The target is a Nudix hydrolase domain-containing protein from Actinomycetes.

Target sequence: MRMRVAAYALITRGEGATQEILLPHWNEGGMSGWTLPGGGVEPGEHPADGALREVKEETGYDARLTSLLGVDSAVLPSGTRGDELQALRILYRAEITGGELSVELDGTTDDVAWHRLADVPQLRHVHAVDWAIRHLHDAGSPLR

Starting binder sequence: SIEEAVKIIAEELGEPELTFEEFVELYKENPEEMKEVFKYLMQYGDAPTALAAEALLKALEEASQ

Predicted structure:
């Protein structure tokens, strides 16, 4: 069994009908879409550190995690070849503490923007964004 | 590109040598199983994996007619 661990940040501003979410945009090799700040946790790295590292790389912002919104896991369906794969993903709520909105110059994240939550269904976006939005109103747990 | 999508997905599945043609064969043999695999990758994969899975699934559906 192989395991992939990922950590993501839900970063919003405002309230009510005009509330916005911060999303980076991925674009590489004709594959593009709005994504959730976050990504794979590196060996030896705590998921909280991974989430903040990805936020900095993908958005330019420094952030602070305020709560744990959820942990989700699934196993790759049977019938595939190779080793079984388990996904483990961790969602944090975060708030911006500094920095400036910017794109990482690695060539894969080519934009970052605030989007109204009501507009997200009209964006081409990865399913992780929908998953994060489903936790928007959760109280969350202490980070310990 | 489809070539990049194949490489990303084959690597993620632990079968880095799979080709597009082999994916087409797997899809034709077991379309429901393959759709479940791609749904998993689109839902739980990181950004490059999720986007590659979507692109590759569309290509497999077109090639499998």
């Amino acid at each position: 069994m192989r395991m992939r661990v990922a950590a993501y940040a839900l970063i919003t501003r405002g309230e009510g009908a005009t509330q916005e979410i911060l999303l980076p945009h991925w674009n590489e090799g004709g594959m593009s879409g709005w994504t959730l700040p976050g990504g794979g946790v590196e060996p030896g790295e705590h998921p909280a550190d991974g989430a903040l590292r990805e936020v900095k790389e993908e958005t330019g912002y420094d952030a602070r995690l305020t709560s744990l919104l959820g942990v989700d896991s699934a196993v790759l369906p049977s019938g595939t070849r190779g080793d079984e794969l388990q996904a483990l993903r961790i969602l944090y709520r975060a708030e911006i503490t500094g920095g400036e909105l910017s794109v990482e110059l690695d060539g894969t994240t080519d934009d970052v923007a605030w989007h109204r939550l009501a507009d997200v269904p009209q964006l081409r976006h990865v399913h992780a964004v929908d998953w994060a939005i489903r936790h928007l109103h959760d109280a969350g747990s202490p980070l310990r | 590109s489809i070539e990049e999508a194949v490489k990303i997905i084959a690597e993620e599945l632990g079968e880095p040598e799979l080709t597009f043609e082999e994916f087409v064969e797997l899809y034709k043999e077991n379309p429901e199983e393959m759709k479940e695999v791609f749904k998993y990758l689109m839902q739980y994969g990181d950004a490059p994996t999720a986007l590659a899975a979507e692109a590759l699934l569309k290509a497999l559906e077109e090639a499998s007619q």

All structures and binding effects described here were computational predictions, not laboratory measurements.

The first variant combined the binder swaps p.Tyr40Arg and p.Leu51Met. It was predicted to hold the target less well than the reference, meaning the best design so far, which remained the starting binder. Tyr40 had lain along the target's Ala74 to Pro77 and hydrogen-bonded to the backbone of Ala74, Leu85 and Ala87. Arginine bonded to Val75 instead and covered less of that stretch. Met51 traded the target's Met31 for Gly33, so the lost tyrosine contacts seemed the likelier cost.

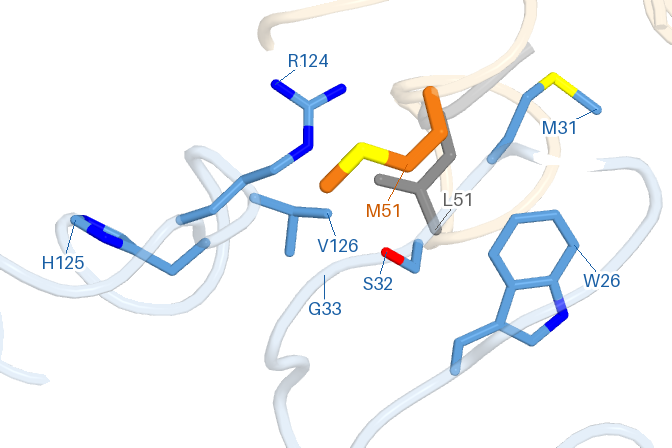
The p.Leu51Met swap near the target's Trp26, Met31, Ser32 and Val126, with the old side chain gray, the new one orange and target residues blue. Here and below, any dashes link polar atoms that lie close in one sampled model; a bond that most other predictions lack is treated as absent in the text.

From what the model said, p.Ala47Phe with p.Pro48Met likely diminished binding greatly. Both original residues had sat against the target's Trp26. Phe47 additionally reached the target's Tyr8 and Val126, and Met48 reached Glu28, but the binder's Ala50 lost Val126. The extra bulk may have kept the binder's fourth helix from seating properly.

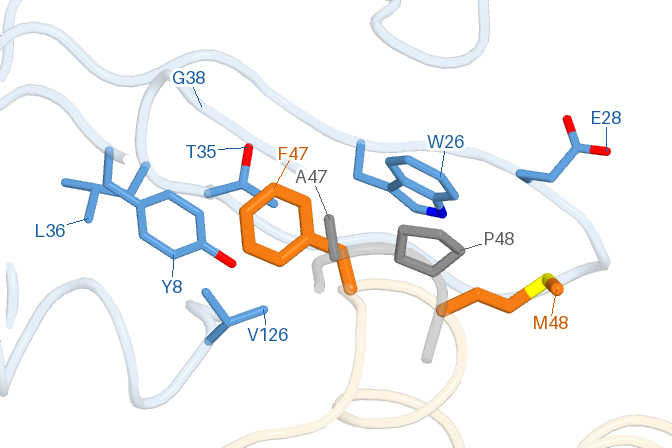
The p.Ala47Phe and p.Pro48Met swaps with the target's Tyr8, Trp26, Glu28, Thr35 and Val126.

Given p.Glu15Gln and p.Glu54Leu, predicted binding dropped. The binder's loop residue Glu15 had touched the target's Arg81 and Gly82, whereas glutamine made no lasting contact. In the fourth helix, Leu54 could not replace the salt bridge from Glu54 to the target's Arg124. Removing acids beside arginines plausibly cost attraction, though the pairing hid each swap's share.

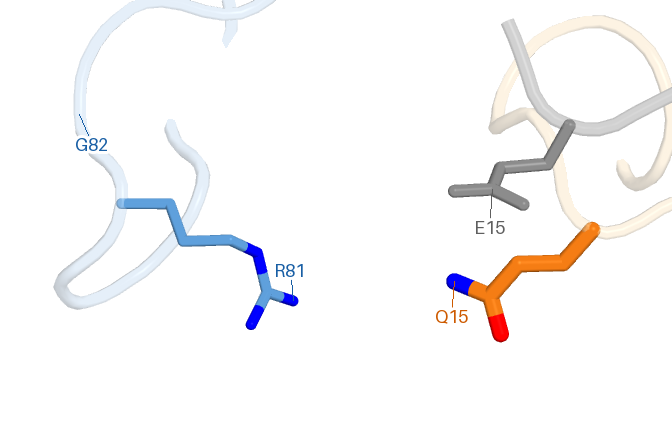
The p.Glu15Gln swap beside the target's Arg81 and Gly82.

Introducing p.Val37Pro and p.Met42His gave much looser binding in the model. Pro37 kept valine's contacts with the target's Leu76 and Thr80, while His42 lost a backbone hydrogen bond to the target's His127. Proline lacks the amide hydrogen that helices use, so it may have strained the binder's third helix, where both swaps sat.

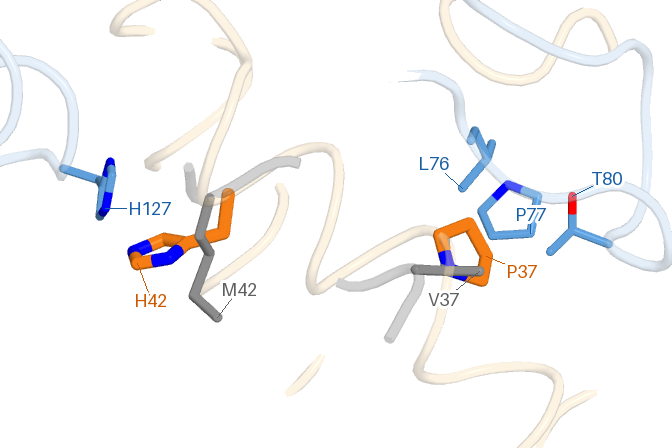
The p.Val37Pro and p.Met42His swaps with the target's Leu76, Pro77, Thr80 and His127.

For p.Glu4Phe with p.Tyr44Phe, the predicted call was little change in binding. Phe4, in the first helix, removed a like-charge encounter with the target's Glu28 and rested against Glu28, Gly29 and Met31. Phe44 kept tyrosine's contacts with the target's Ala74, Ala87 and Arg89 and added Asp72 and Ser73, suggesting that the ring mattered more than its hydroxyl. Neither swap was kept.

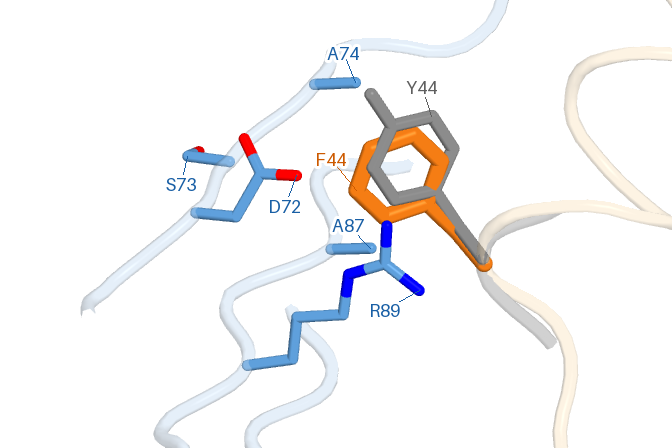
The p.Tyr44Phe swap among the target's Asp72, Ser73, Ala74, Ala87 and Arg89.

According to the prediction, p.Ala5Leu and p.Gln43Leu made the binder worse at holding the target. Leu5 settled against the target's Met31, which alanine had only grazed. Leu43 retained the backbone hydrogen bond to the target's Arg89 and added contact with His127. The contacts did not explain the decline, although a greasy side chain may have been a poor neighbor for charged Arg89.

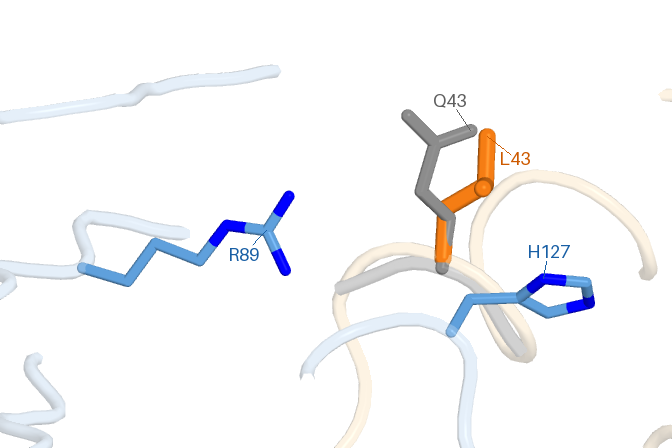
The p.Gln43Leu swap beside the target's Arg89 and His127.

The model indicated that p.Gln43Glu with p.Pro48Gly likely enhanced binding, and this variant became the reference. Glu43 preserved the backbone bond to the target's Arg89 and formed salt bridges with Arg89 and Arg134. Gly48 gave up most of proline's contact with the target's Trp26. Placing an acid between arginines was the more evident explanation, but glycine could also have helped the fourth helix settle.

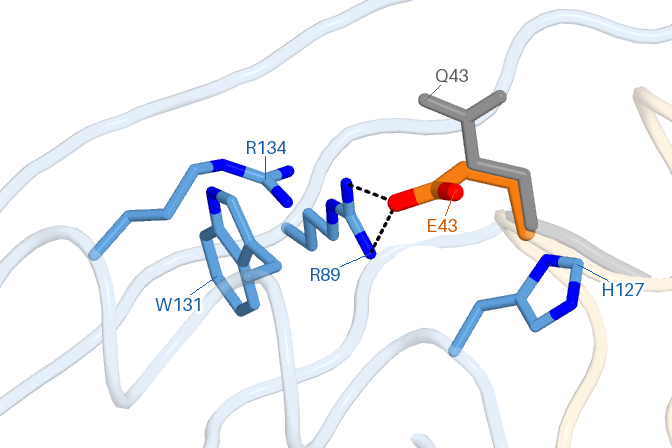
The p.Gln43Glu swap with the target's Arg89, His127, Trp131 and Arg134.

With p.Val37Thr and p.Ser64Val, computed binding stayed about level, and the reference stood. Threonine, similar in shape to valine, shifted contact from the target's Thr80 to Leu76. Position 64, at the far end of the binder's last helix, had no lasting contact with the target before or after.

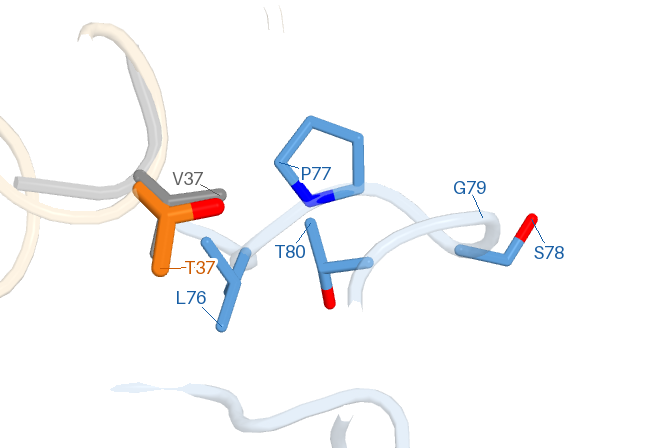
The p.Val37Thr swap beside the target's Leu76 to Thr80.

Bringing in p.Ser1Met and p.Tyr40Lys loosened predicted binding. Met1 exchanged a backbone hydrogen bond with the target's Gly29 for contact with Gly30 and Met31. Lys40 behaved much as arginine had, bonding to the target's Val75 backbone while losing Ala74, Leu85 and Ala87. The repetition suggested that a flexible, positive chain was a poor substitute for tyrosine's flat ring and hydroxyl.

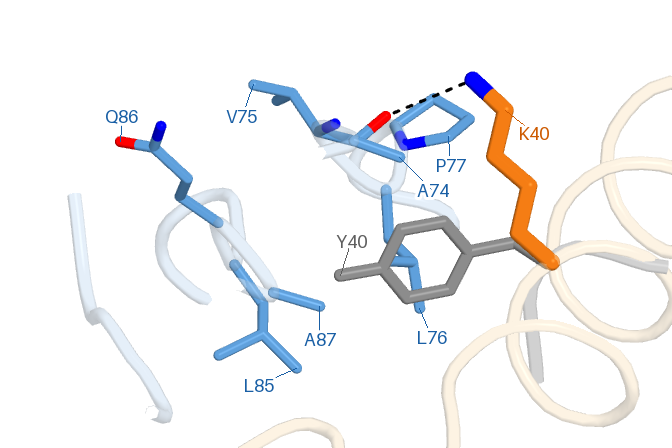
The p.Tyr40Lys swap with the target's Ala74 to Pro77 and Leu85 to Ala87.

Next came p.Tyr44Pro with p.Gly48Ala, for which the prediction was greatly reduced binding. The model could not place the binder reliably, leaving no new contacts to interpret. Tyr44 had hydrogen-bonded to the target's Asp72 and covered Ala74, Ala87 and Arg89. Losing that ring and putting proline in a helix seemed more damaging than adding a methyl group near the target's Trp26.

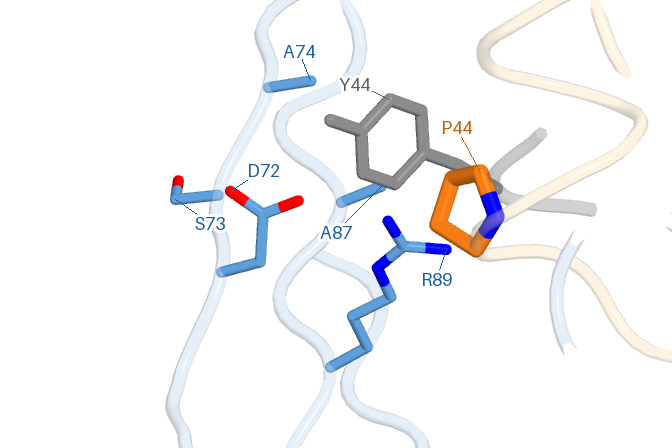
The p.Tyr44Pro swap with the target's Asp72, Ala74, Ala87 and Arg89.

By the prediction, p.Ile2Leu and p.Glu4Ile left the binder about equally able to hold the target, and neither was retained. Position 2 made no stable contact with either side chain. Ile4 touched the target's Met31 where glutamate had touched Gly29, but that hydrophobic pairing brought no evident gain.

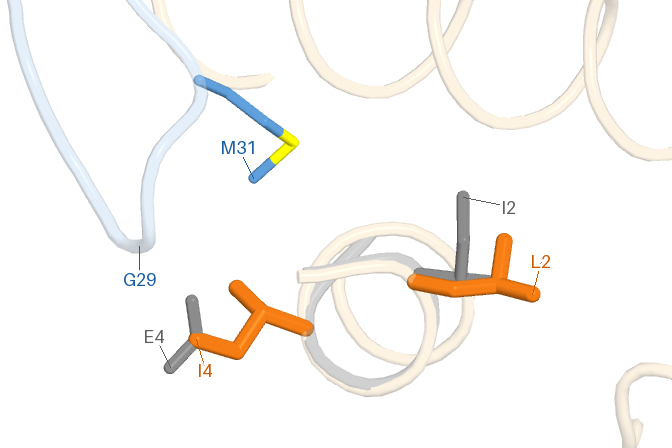
The p.Glu4Ile and p.Ile2Leu swaps with the target's Gly29 and Met31.

From the model's account, p.Leu18Arg with p.Val37Met likely had little effect on binding, so the reference was unchanged. Arg18, in a binder loop, hydrogen-bonded to the backbone of the target's Arg81, which leucine had only brushed. Met37 reached the target's Leu76 and Arg81 in place of Thr80. Neighboring contacts were both gained and lost, perhaps because this target loop could accommodate several arrangements.

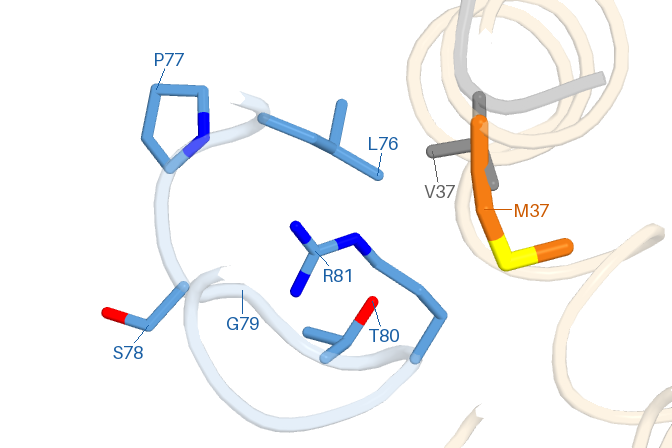
The p.Val37Met swap beside the target's Leu76 to Arg81.

Predicted binding fell with p.Glu12Asp and p.Glu43Tyr. The shorter Asp12, in the first helix, kept the salt bridge to the target's Arg4 but lost a backbone hydrogen bond to Arg2. Tyr43 touched the target's His127, as leucine had, while giving up the salt bridges to Arg89 and Arg134. This strengthened the case for an acid at binder position 43, without isolating it.

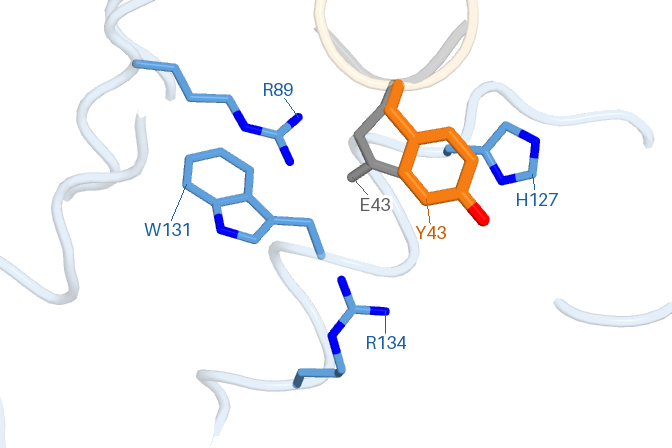
The p.Glu43Tyr swap with the target's Arg89, His127, Trp131 and Arg134.

Introducing p.Glu4Gln and p.Glu15Gln left modelled binding roughly steady, and both were set aside. Gln4 shifted from the target's Gly29 to Met31, and Gln15 largely withdrew from Arg81. Since p.Glu15Gln was tolerated here, the earlier decline may have owed more to its partner, p.Glu54Leu.

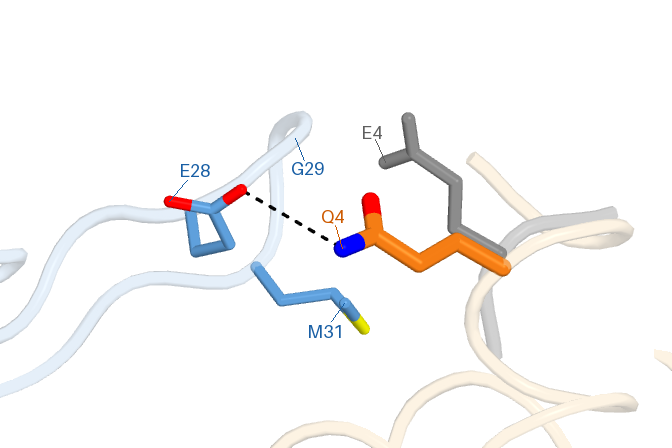
The p.Glu4Gln swap near the target's Glu28, Gly29 and Met31.

For p.Glu4Leu with p.Asp46Glu, the predicted call was enhanced binding, and this variant became the reference. Leu4 lay against the target's Glu28 and Met31. In the loop before the binder's fourth helix, Asp46 had made no lasting contact, but glutamate, longer by a methylene, reached the target's Gly39 and hydrogen-bonded to the Gly40 backbone. Other swaps at position 4 had brought no clear gain, so this added reach seemed the likelier contributor.

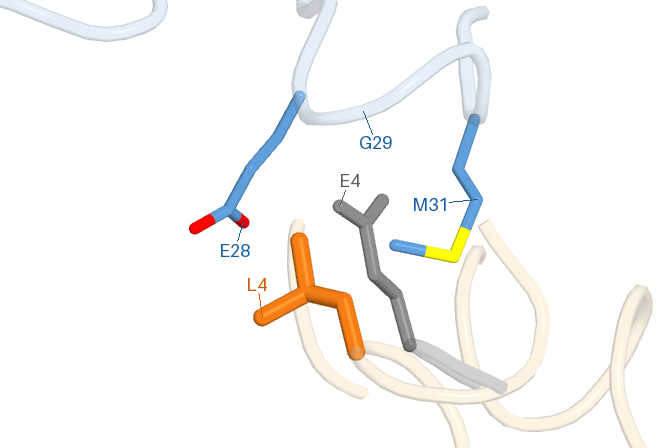
The p.Glu4Leu swap near the target's Glu28, Gly29 and Met31.

According to the prediction, p.Ala5Lys with p.Glu46Asp weakened the binder's hold on the target. Lys5 gained contact with the target's Met31, but Asp46 lost Gly39 and Gly40 and only grazed Arg4. The binder's Glu12 also lost its salt bridge to Arg4. The result fitted a need for glutamate's length, although both variants that enlarged Ala5 had now fared worse.

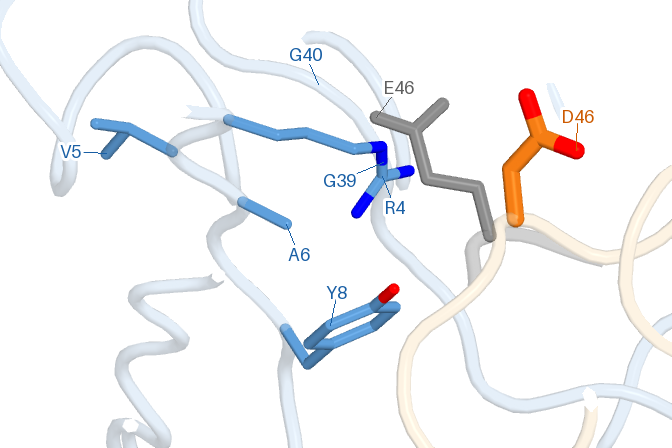
The p.Glu46Asp swap with the target's Arg4, Tyr8, Gly39 and Gly40.

The model suggested that p.Glu12Leu with p.Glu15Asn likely made little difference to binding, and neither was kept. Leu12 retained the backbone bond to the target's Arg2 and the contact with Leu85, and it lay against Arg4 without a salt bridge. Asn15 lost the salt bridge to the target's Arg81. Those charge pairs appeared dispensable, perhaps offset by contacts regained along the binder's third helix.

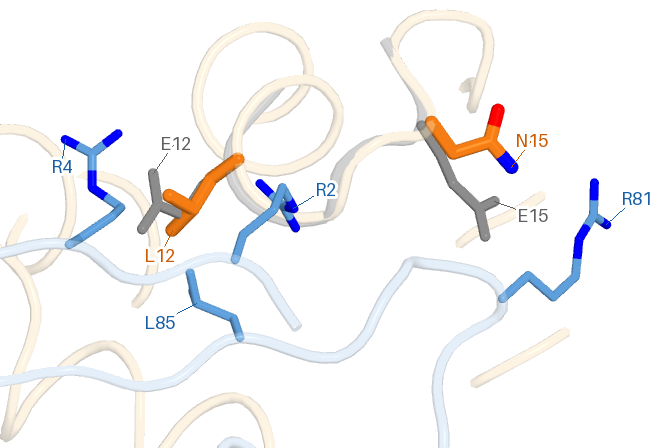
The p.Glu12Leu and p.Glu15Asn swaps with the target's Arg2, Arg4, Arg81 and Leu85.

The best design overall carried p.Glu4Leu, p.Gln43Glu, p.Asp46Glu and p.Pro48Gly. It was predicted to bind far better than the starting binder, with a confidently modelled interface.

Final binder sequence: SIELAVKIIAEELGEPELTFEEFVELYKENPEEMKEVFKYLMEYGEAGTALAAEALLKALEEASQ

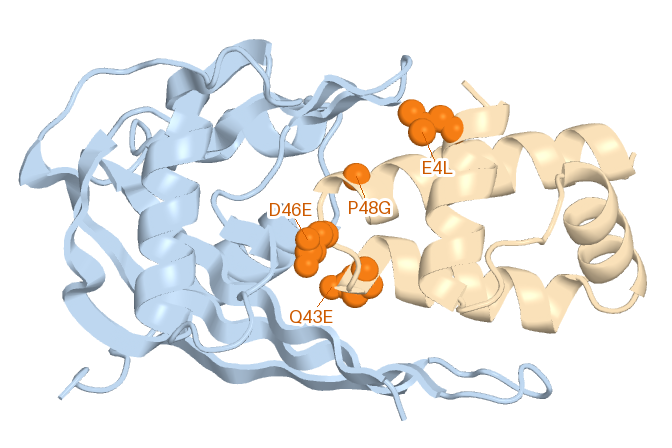
The whole final complex, with the target pale blue, the binder pale orange and side chains that differ from the start shown as orange spheres.

Because the swaps came in pairs, the preferences at single positions remained inferences. The predictions favored an interface built around the binder's third and fourth helices. Tyrosine at binder position 40 covered the target's Ala74 to Pro77 and bonded to nearby backbone, while an aromatic ring at 44 covered Ala74, Ala87 and Arg89. Glutamate was favored at 43, to pair with the target's Arg89, and at 46, to reach Gly39 and Gly40.

Around the target's Trp26, the predictions favored compact binder residues, Ala47 and Gly48, with Leu51 spanning the target's Trp26, Met31 and Val126. The binder's Leu4 suited the target's Met31, though that position accepted varied side chains. Binder positions 12, 15 and 37 also allowed some substitution.

The predictions argued against proline in the binder's third helix, lysine or arginine at 40, leucine or tyrosine at 43, and added bulk at 47 and 48. More tentatively, they discouraged shortening the binder's Glu46, enlarging Ala5 or removing the charge of Glu54.